Editing a nanobody against an RrF2 family regulator

The target is an RrF2 family transcriptional regulator from Oscillibacter ruminantium: MNSDFCVAVHAVVYLNHKKEICSSEQLSENICTHPARIRRVLAKLRKSGLLDAVDSGPKGGYRFTGKPEQITLADIAAALEITFVEPGWRSGNTDMECLIASGMGSLMDEVFDDLNTRCQSRLKEITISDLDHELFGVKNAKK

The starting nanobody, numbered sequentially along its chain: QVQLQESGGGLVQAGGSLRLSCAASGNTDSIYSMGWYRQAPGKEREFVAAINYEGSPRYADSVKGRFTISRDNAKNTVYLQMNSLKPEDTAVYYCASVLRLYWGQGTQVTVSS

Co-folded model of the target and the binder:
Amino acid sequence: MNSDFCVAVHAVVYLNHKKEICSSEQLSENICTHPARIRRVLAKLRKSGLLDAVDSGPKGGYRFTGKPEQITLADIAAALEITFVEPGWRSGNTDMECLIASGMGSLMDEVFDDLNTRCQSRLKEITISDLDHELFGVKNAKK
Amino acid sequence: QVQLQESGGGLVQAGGSLRLSCAASGNTDSIYSMGWYRQAPGKEREFVAAINYEGSPRYADSVKGRFTISRDNAKNTVYLQMNSLKPEDTAVYYCASVLRLYWGQGTQVTVSS
């Protein structure tokens, strides 16, 4: 789901910028979505090793300890197991005599595979650092 | 507005080396990562290498170990050292900002066998 991708990327950028443990409630406030969704989405990032979940006292939280210049948008998409372009249904039937009926499904599979390959290639080019510095600039604020 | 100017392309024999330069001017404060892309005839433009402001490089698998990207922040210039060149490296090489994809005009690299 593409919107979960936006939640995940936003969360990682936020956690990297804050450099501290943040609760799902803090993340919910910044991302503008429900804390339950935050926990569901970030559980996938934790399982993949992109985030740590920290149980400290009465409230848990999340922490990003990776290198933001090495973690790409493709890494996040992979952790969420996202397929960006999919038809949801496949036309025709390979057992049919008509070449259109039996062949179009496979042909369209190749088209969608190419589109998804292109998406993955672009996402590999963009790092968490790139997004952070787009928002805050390359250099620190004035003295 | 950002302007990017490539230089250093040319014809080289297989196994040879070439060094590309990309000078950035204008509002360079908006450029954190700069990189190189290439487009061979009949192919899509593909990522080659990028380097962030702190000097951390990234490479496409096809050039890793042969190409080295570097950056001189004082000159707002990025370099691509291309060693052990193969005919498959023949392409127009474009300098770009990675996130916004501001593009240079491109420089031709031709590797003869």

Every structure and binding outcome here is a computed prediction, not a measurement.

Problem: What happens when the binder takes Y32R and S33P in CDR1 and V98M in CDR3?

Solution: Predicted binding is far weaker. In the starting design, binder Y32 lies against target S129, D130, H133 and V138, S33 hydrogen-bonds to target D130, and the V98 backbone bonds to target R122. The variant cannot be placed reliably, so its contacts offer no explanation. The starting design remains the parent sequence.

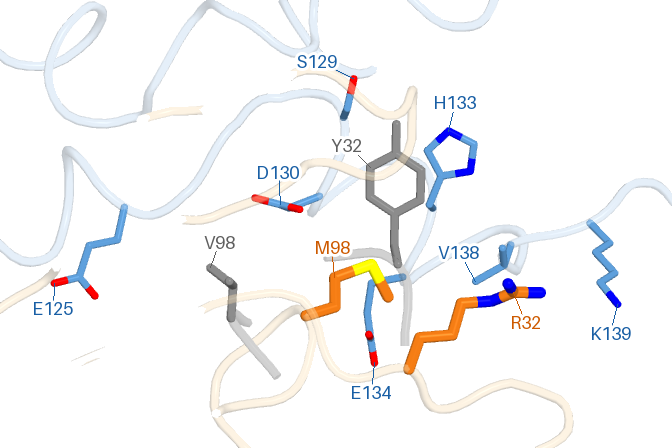
Y32R and V98M overlaid on the parent's pose near target E125, D130 and H133, with old side chains gray, new ones orange and target residues blue. Each close-up shows one of several predicted models, with close polar atoms joined by dashes; some don't hold up in repeat predictions, and the text doesn't count them.

Problem: How do I31R in CDR1, Y53P in CDR2 and L99F in CDR3 fare?

Solution: Predicted binding is essentially unchanged, and the edits are dropped. Binder R31 gains a hydrogen bond to the target G137 backbone, position 53 shifts from target V138 to H133, and F99 keeps leucine's contacts with target I126, L131 and E134. Binder Y32 trades target S129 and D130 for E134, so gains and losses may cancel.

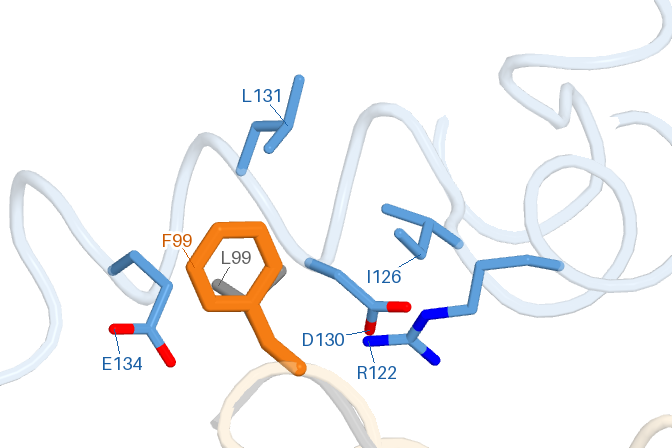
L99F beside target I126, L131 and E134.

Problem: What follows from Y32N, S33A, L99I and L101R, in CDR1 and CDR3?

Solution: The variant is about level with the parent sequence, which stays. Binder N32 hydrogen-bonds to target E134, and R101 forms a salt bridge with target E125. Possibly offsetting this, A33 lacks the hydroxyl that bonded to target D130, and I99 loses the backbone bond to target R122.

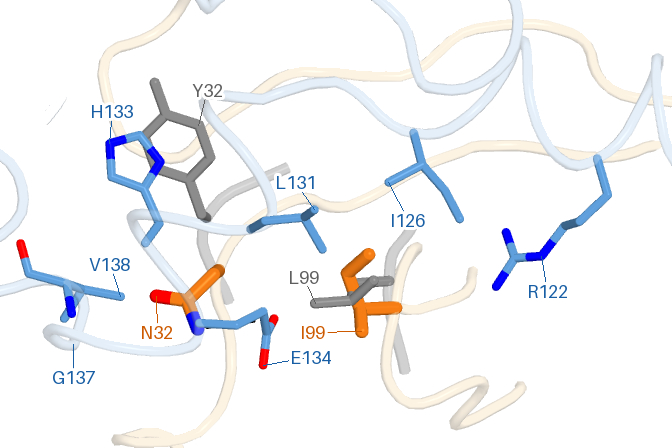
L99I and Y32N with target I126, H133 and E134.

Problem: What do S56H in CDR2 and L99V and L101R in CDR3 do together?

Solution: The modelled interface improves, and this variant becomes the parent sequence. Binder H56 rests against target E69, which the smaller serine only grazed. V99 exchanges target I126 for D130 while keeping its backbone bond to target R122, and R101 stays against that arginine despite their like charges. Binder R58 gains a salt bridge to target D130, and binder D29 engages target V138 and K139. No single edit can take the credit.

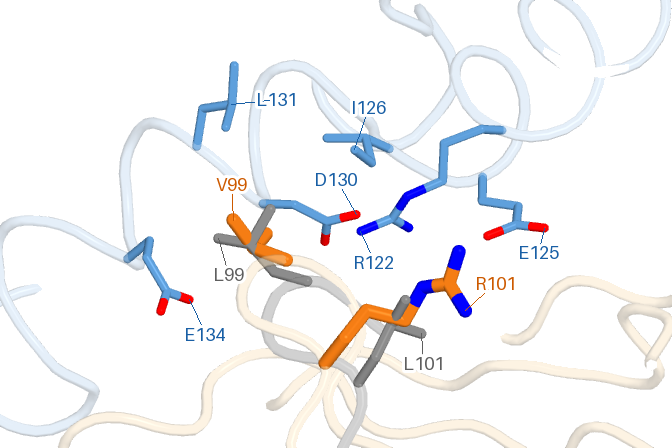
L99V and L101R with target R122, D130 and L131.

Problem: How does the binder respond to Y32N, Y53R, R58H and R100P, spread over all three loops?

Solution: The modelled interface deteriorates sharply, leaving no dependable pose. The edits remove two aromatic rings and the arginines that pair with target D130 (binder R58) and E134 (binder R100). Losing those salt bridges plausibly hurts, and proline may also distort CDR3.

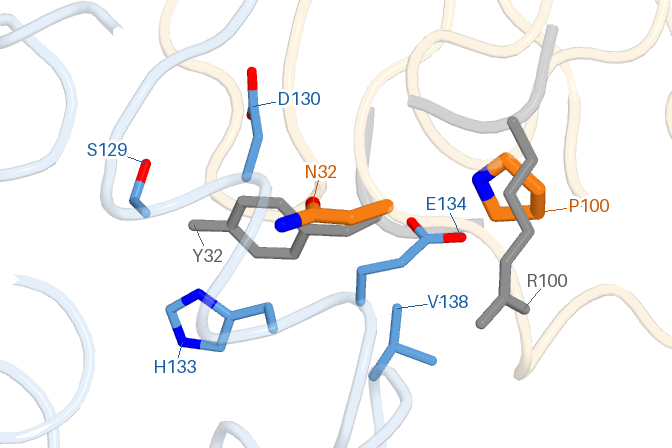
Y32N and R100P overlaid on the parent's pose near target D130, H133 and E134.

Problem: What is the effect of Y32W, V98Y and R100K?

Solution: They are predicted to weaken binding greatly, and the variant's placement is uncertain. In the parent sequence, binder Y32 hydrogen-bonds to target H133 and the V98 backbone to target R122. Bulkier side chains may not fit there, and lysine may not reproduce arginine's pairing with target E134.

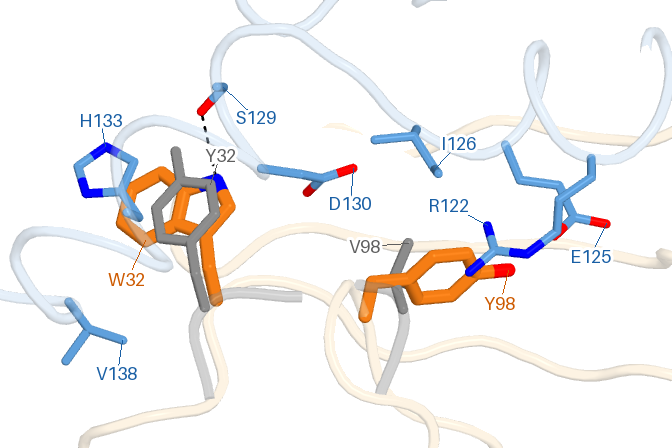
Y32W and V98Y near target R122, E125 and H133.

Problem: How does a variant with S33I and V98L compare?

Solution: It is far inferior by the score, with no trustworthy pose. Isoleucine cannot supply the hydrogen bond from binder S33 to target D130, and leucine adds bulk beside the backbone bond to target R122. Either edit could be responsible.

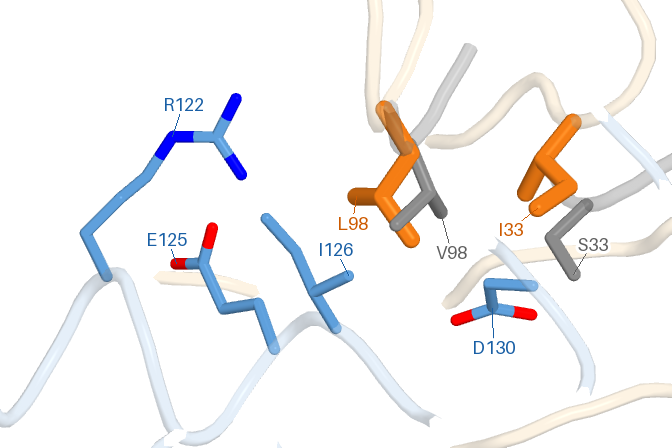
V98L and S33I near target R122, I126 and D130.

Problem: What comes of I31A, V99Q and R100E?

Solution: Predicted binding is much weaker, and no reliable complex emerges. Binder I31 only brushed target V138, so the CDR3 edits are likelier causes. Glutamine puts a polar group where valine met hydrophobic target L131, and glutamate could repel target E134, formerly a salt-bridge partner.

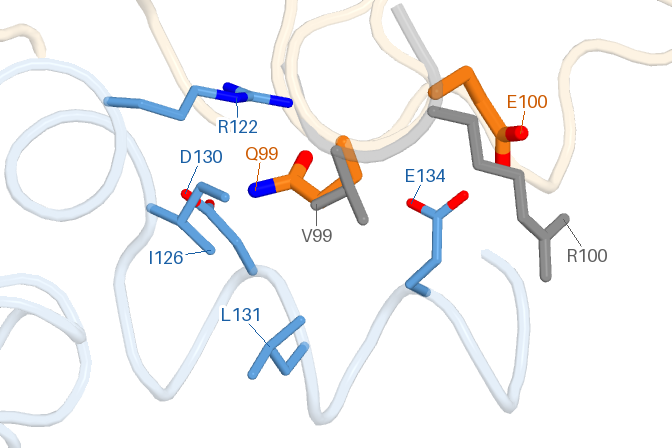
V99Q and R100E overlaid on the parent's pose near target L131 and E134.

Problem: How do D29E, Y32F, Y53H and R101E change the prediction?

Solution: The modelled interface deteriorates greatly, even though binder E101 forms a salt bridge with target R122. In CDR1, E29 loses aspartate's backbone bond to target V138 and salt bridge to K139, while F32 lacks tyrosine's hydrogen bond to target H133. Position 53 moves from target V138 to H133, and binder V99 loses its backbone bond to target R122. These losses apparently outweigh the new charge pair.

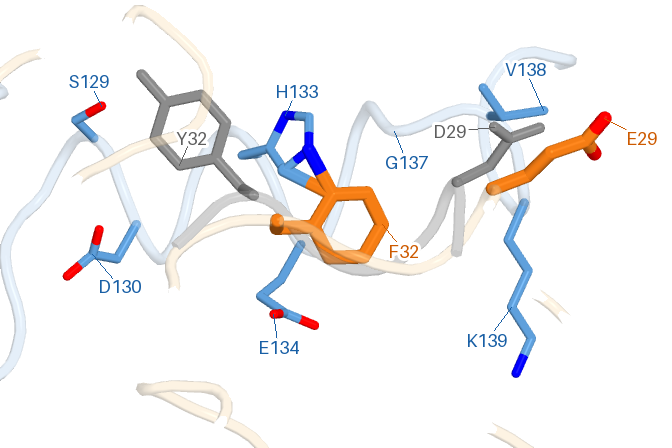
Y32F and D29E with target H133, V138 and K139.

Problem: What do Y32R and S33P do as a pair?

Solution: They are predicted to weaken binding. Binder R32 forms a salt bridge with target E134 but gives up tyrosine's contacts with target S129, D130 and H133. P33 touches target D130 without a hydrogen bond, and binder D29 loses its backbone bond to target V138. The salt bridge seems insufficient compensation.

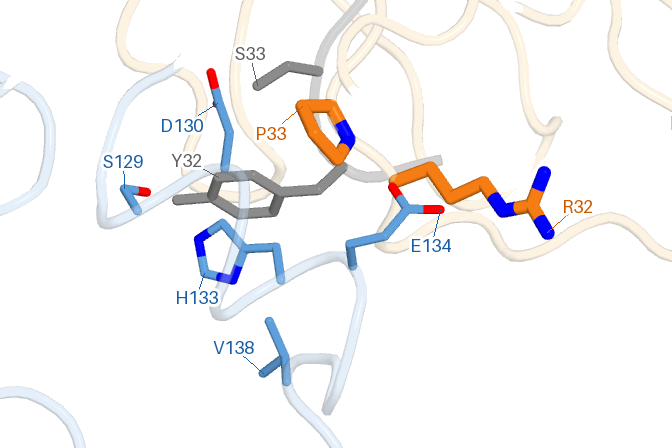
Y32R and S33P beside target D130, H133 and E134.

Problem: What if S33P is paired with V98M?

Solution: Predicted binding is far weaker, and the pose is too uncertain to read. Proline removes the hydroxyl that bonded to target D130 and restricts the backbone, while methionine needs more room than valine near target R122. Both may contribute.

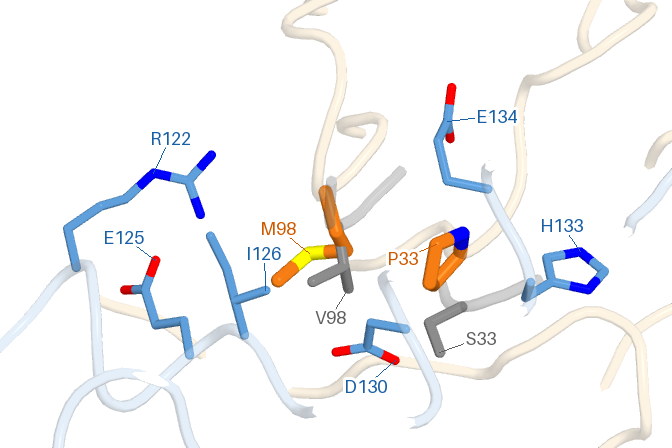
V98M and S33P near target R122, E125 and D130.

Problem: Where do S30Q in CDR1 and Y53D, H56R and R58K in CDR2 leave the design?

Solution: It is far inferior by the score and cannot be positioned with confidence. Binder S30 had little contact, but Y53 met target V138, H56 met target E69, and R58 engaged target E125, T127 and D130. Lysine may be unable to span those partners as arginine's broad guanidinium group does, though the cause is not isolated.

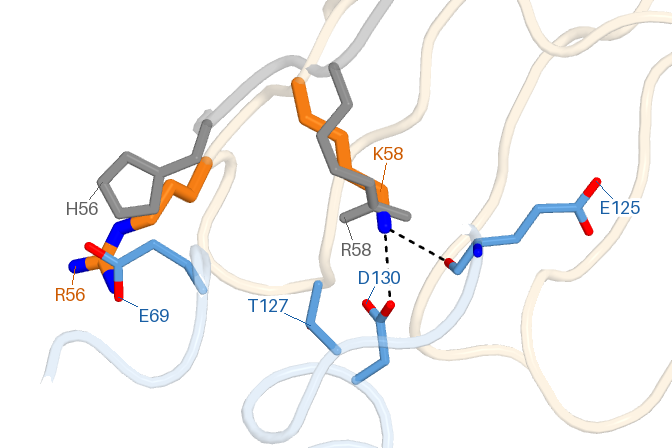
R58K and H56R near target E69, E125 and D130.

Problem: What results from Y32R, S33P and V98M together with N52D in CDR2?

Solution: Predicted binding is stronger, and all four edits enter the parent sequence. Binder D52 hydrogen-bonds to target S129 and contacts H133, whereas asparagine only skimmed the surface. R32 leaves target S129 and D130 and bonds to target E134 and the G137 backbone. P33 sits against target D130, and M98 adds contact with target E125 while keeping the backbone bond to R122.

Without N52D, the other three edits fared very poorly in the starting design. D52 may help the loops settle, but this variant also carries S56H, L99V and L101R, so that remains an inference.

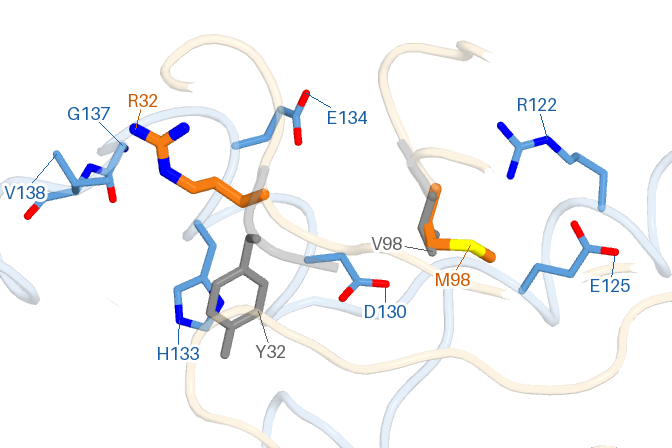
Y32R and V98M with target E125, H133, E134 and G137.

Problem: How do E54G in CDR2 and M98V in CDR3 fare?

Solution: The modelled interface deteriorates, so the parent sequence stays. Glycine nearly abolishes the contact of binder position 54 with target H133. Valine retains the backbone bond to target R122 but loses the packing against E125. Both side chains shrink, and either loss could explain the result.

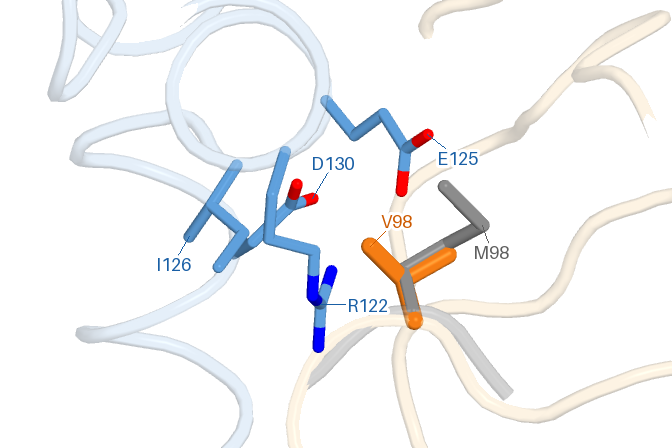
M98V beside target R122, E125 and I126.

Problem: What is the effect of P33S and Y53L?

Solution: They are predicted to strengthen binding, and both are kept. Binder S33 regains its hydrogen bond to target D130. L53 loses a backbone bond to target H133 but now lies across target H133, G137 and V138, a patch that plausibly suits an aliphatic side chain. Binder R32 bonds to the target H133 backbone and gives up its bond to E134. The two edits' shares cannot be separated.

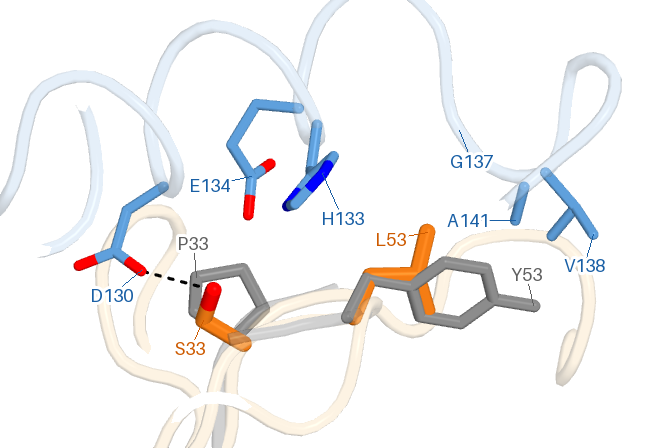
Y53L and P33S with target D130, H133, G137 and V138.

The best design carries Y32R, N52D, Y53L, S56H, V98M, L99V and L101R, has a confidently modelled interface, and is far superior to the start by the score: QVQLQESGGGLVQAGGSLRLSCAASGNTDSIRSMGWYRQAPGKEREFVAAIDLEGHPRYADSVKGRFTISRDNAKNTVYLQMNSLKPEDTAVYYCASMVRRYWGQGTQVTVSS

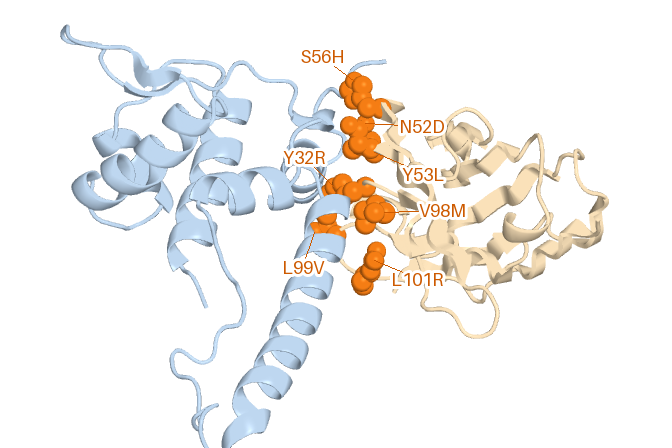
The whole final complex, with the target pale blue, the binder pale orange and side chains that differ from the start as orange spheres.

The predictions favor a binder that meets the target's acidic residues with arginines and hydroxyls: R58 and S33 for target D130, and R100 for target E134. In the framework, which is never varied, Y37 and F47 meet target E125 and E44 pairs with target R118.

Along the target stretch from S129 to V138, they favor a combination of long, hydrogen-bonding R32, short acidic D52, aliphatic L53 and E54 reaching target H133. Elsewhere, the preferred set has the H56 ring on target E69, flexible M98 and positive R101 at target E125, and compact V99 on target L131.

The predictions disfavor variants that replace binder R58 or R100, put tyrosine or leucine at 98, or shorten 54 and 98 together. These edits always come with others, and the same edit can fare differently in different company, so the preferences apply best to combinations.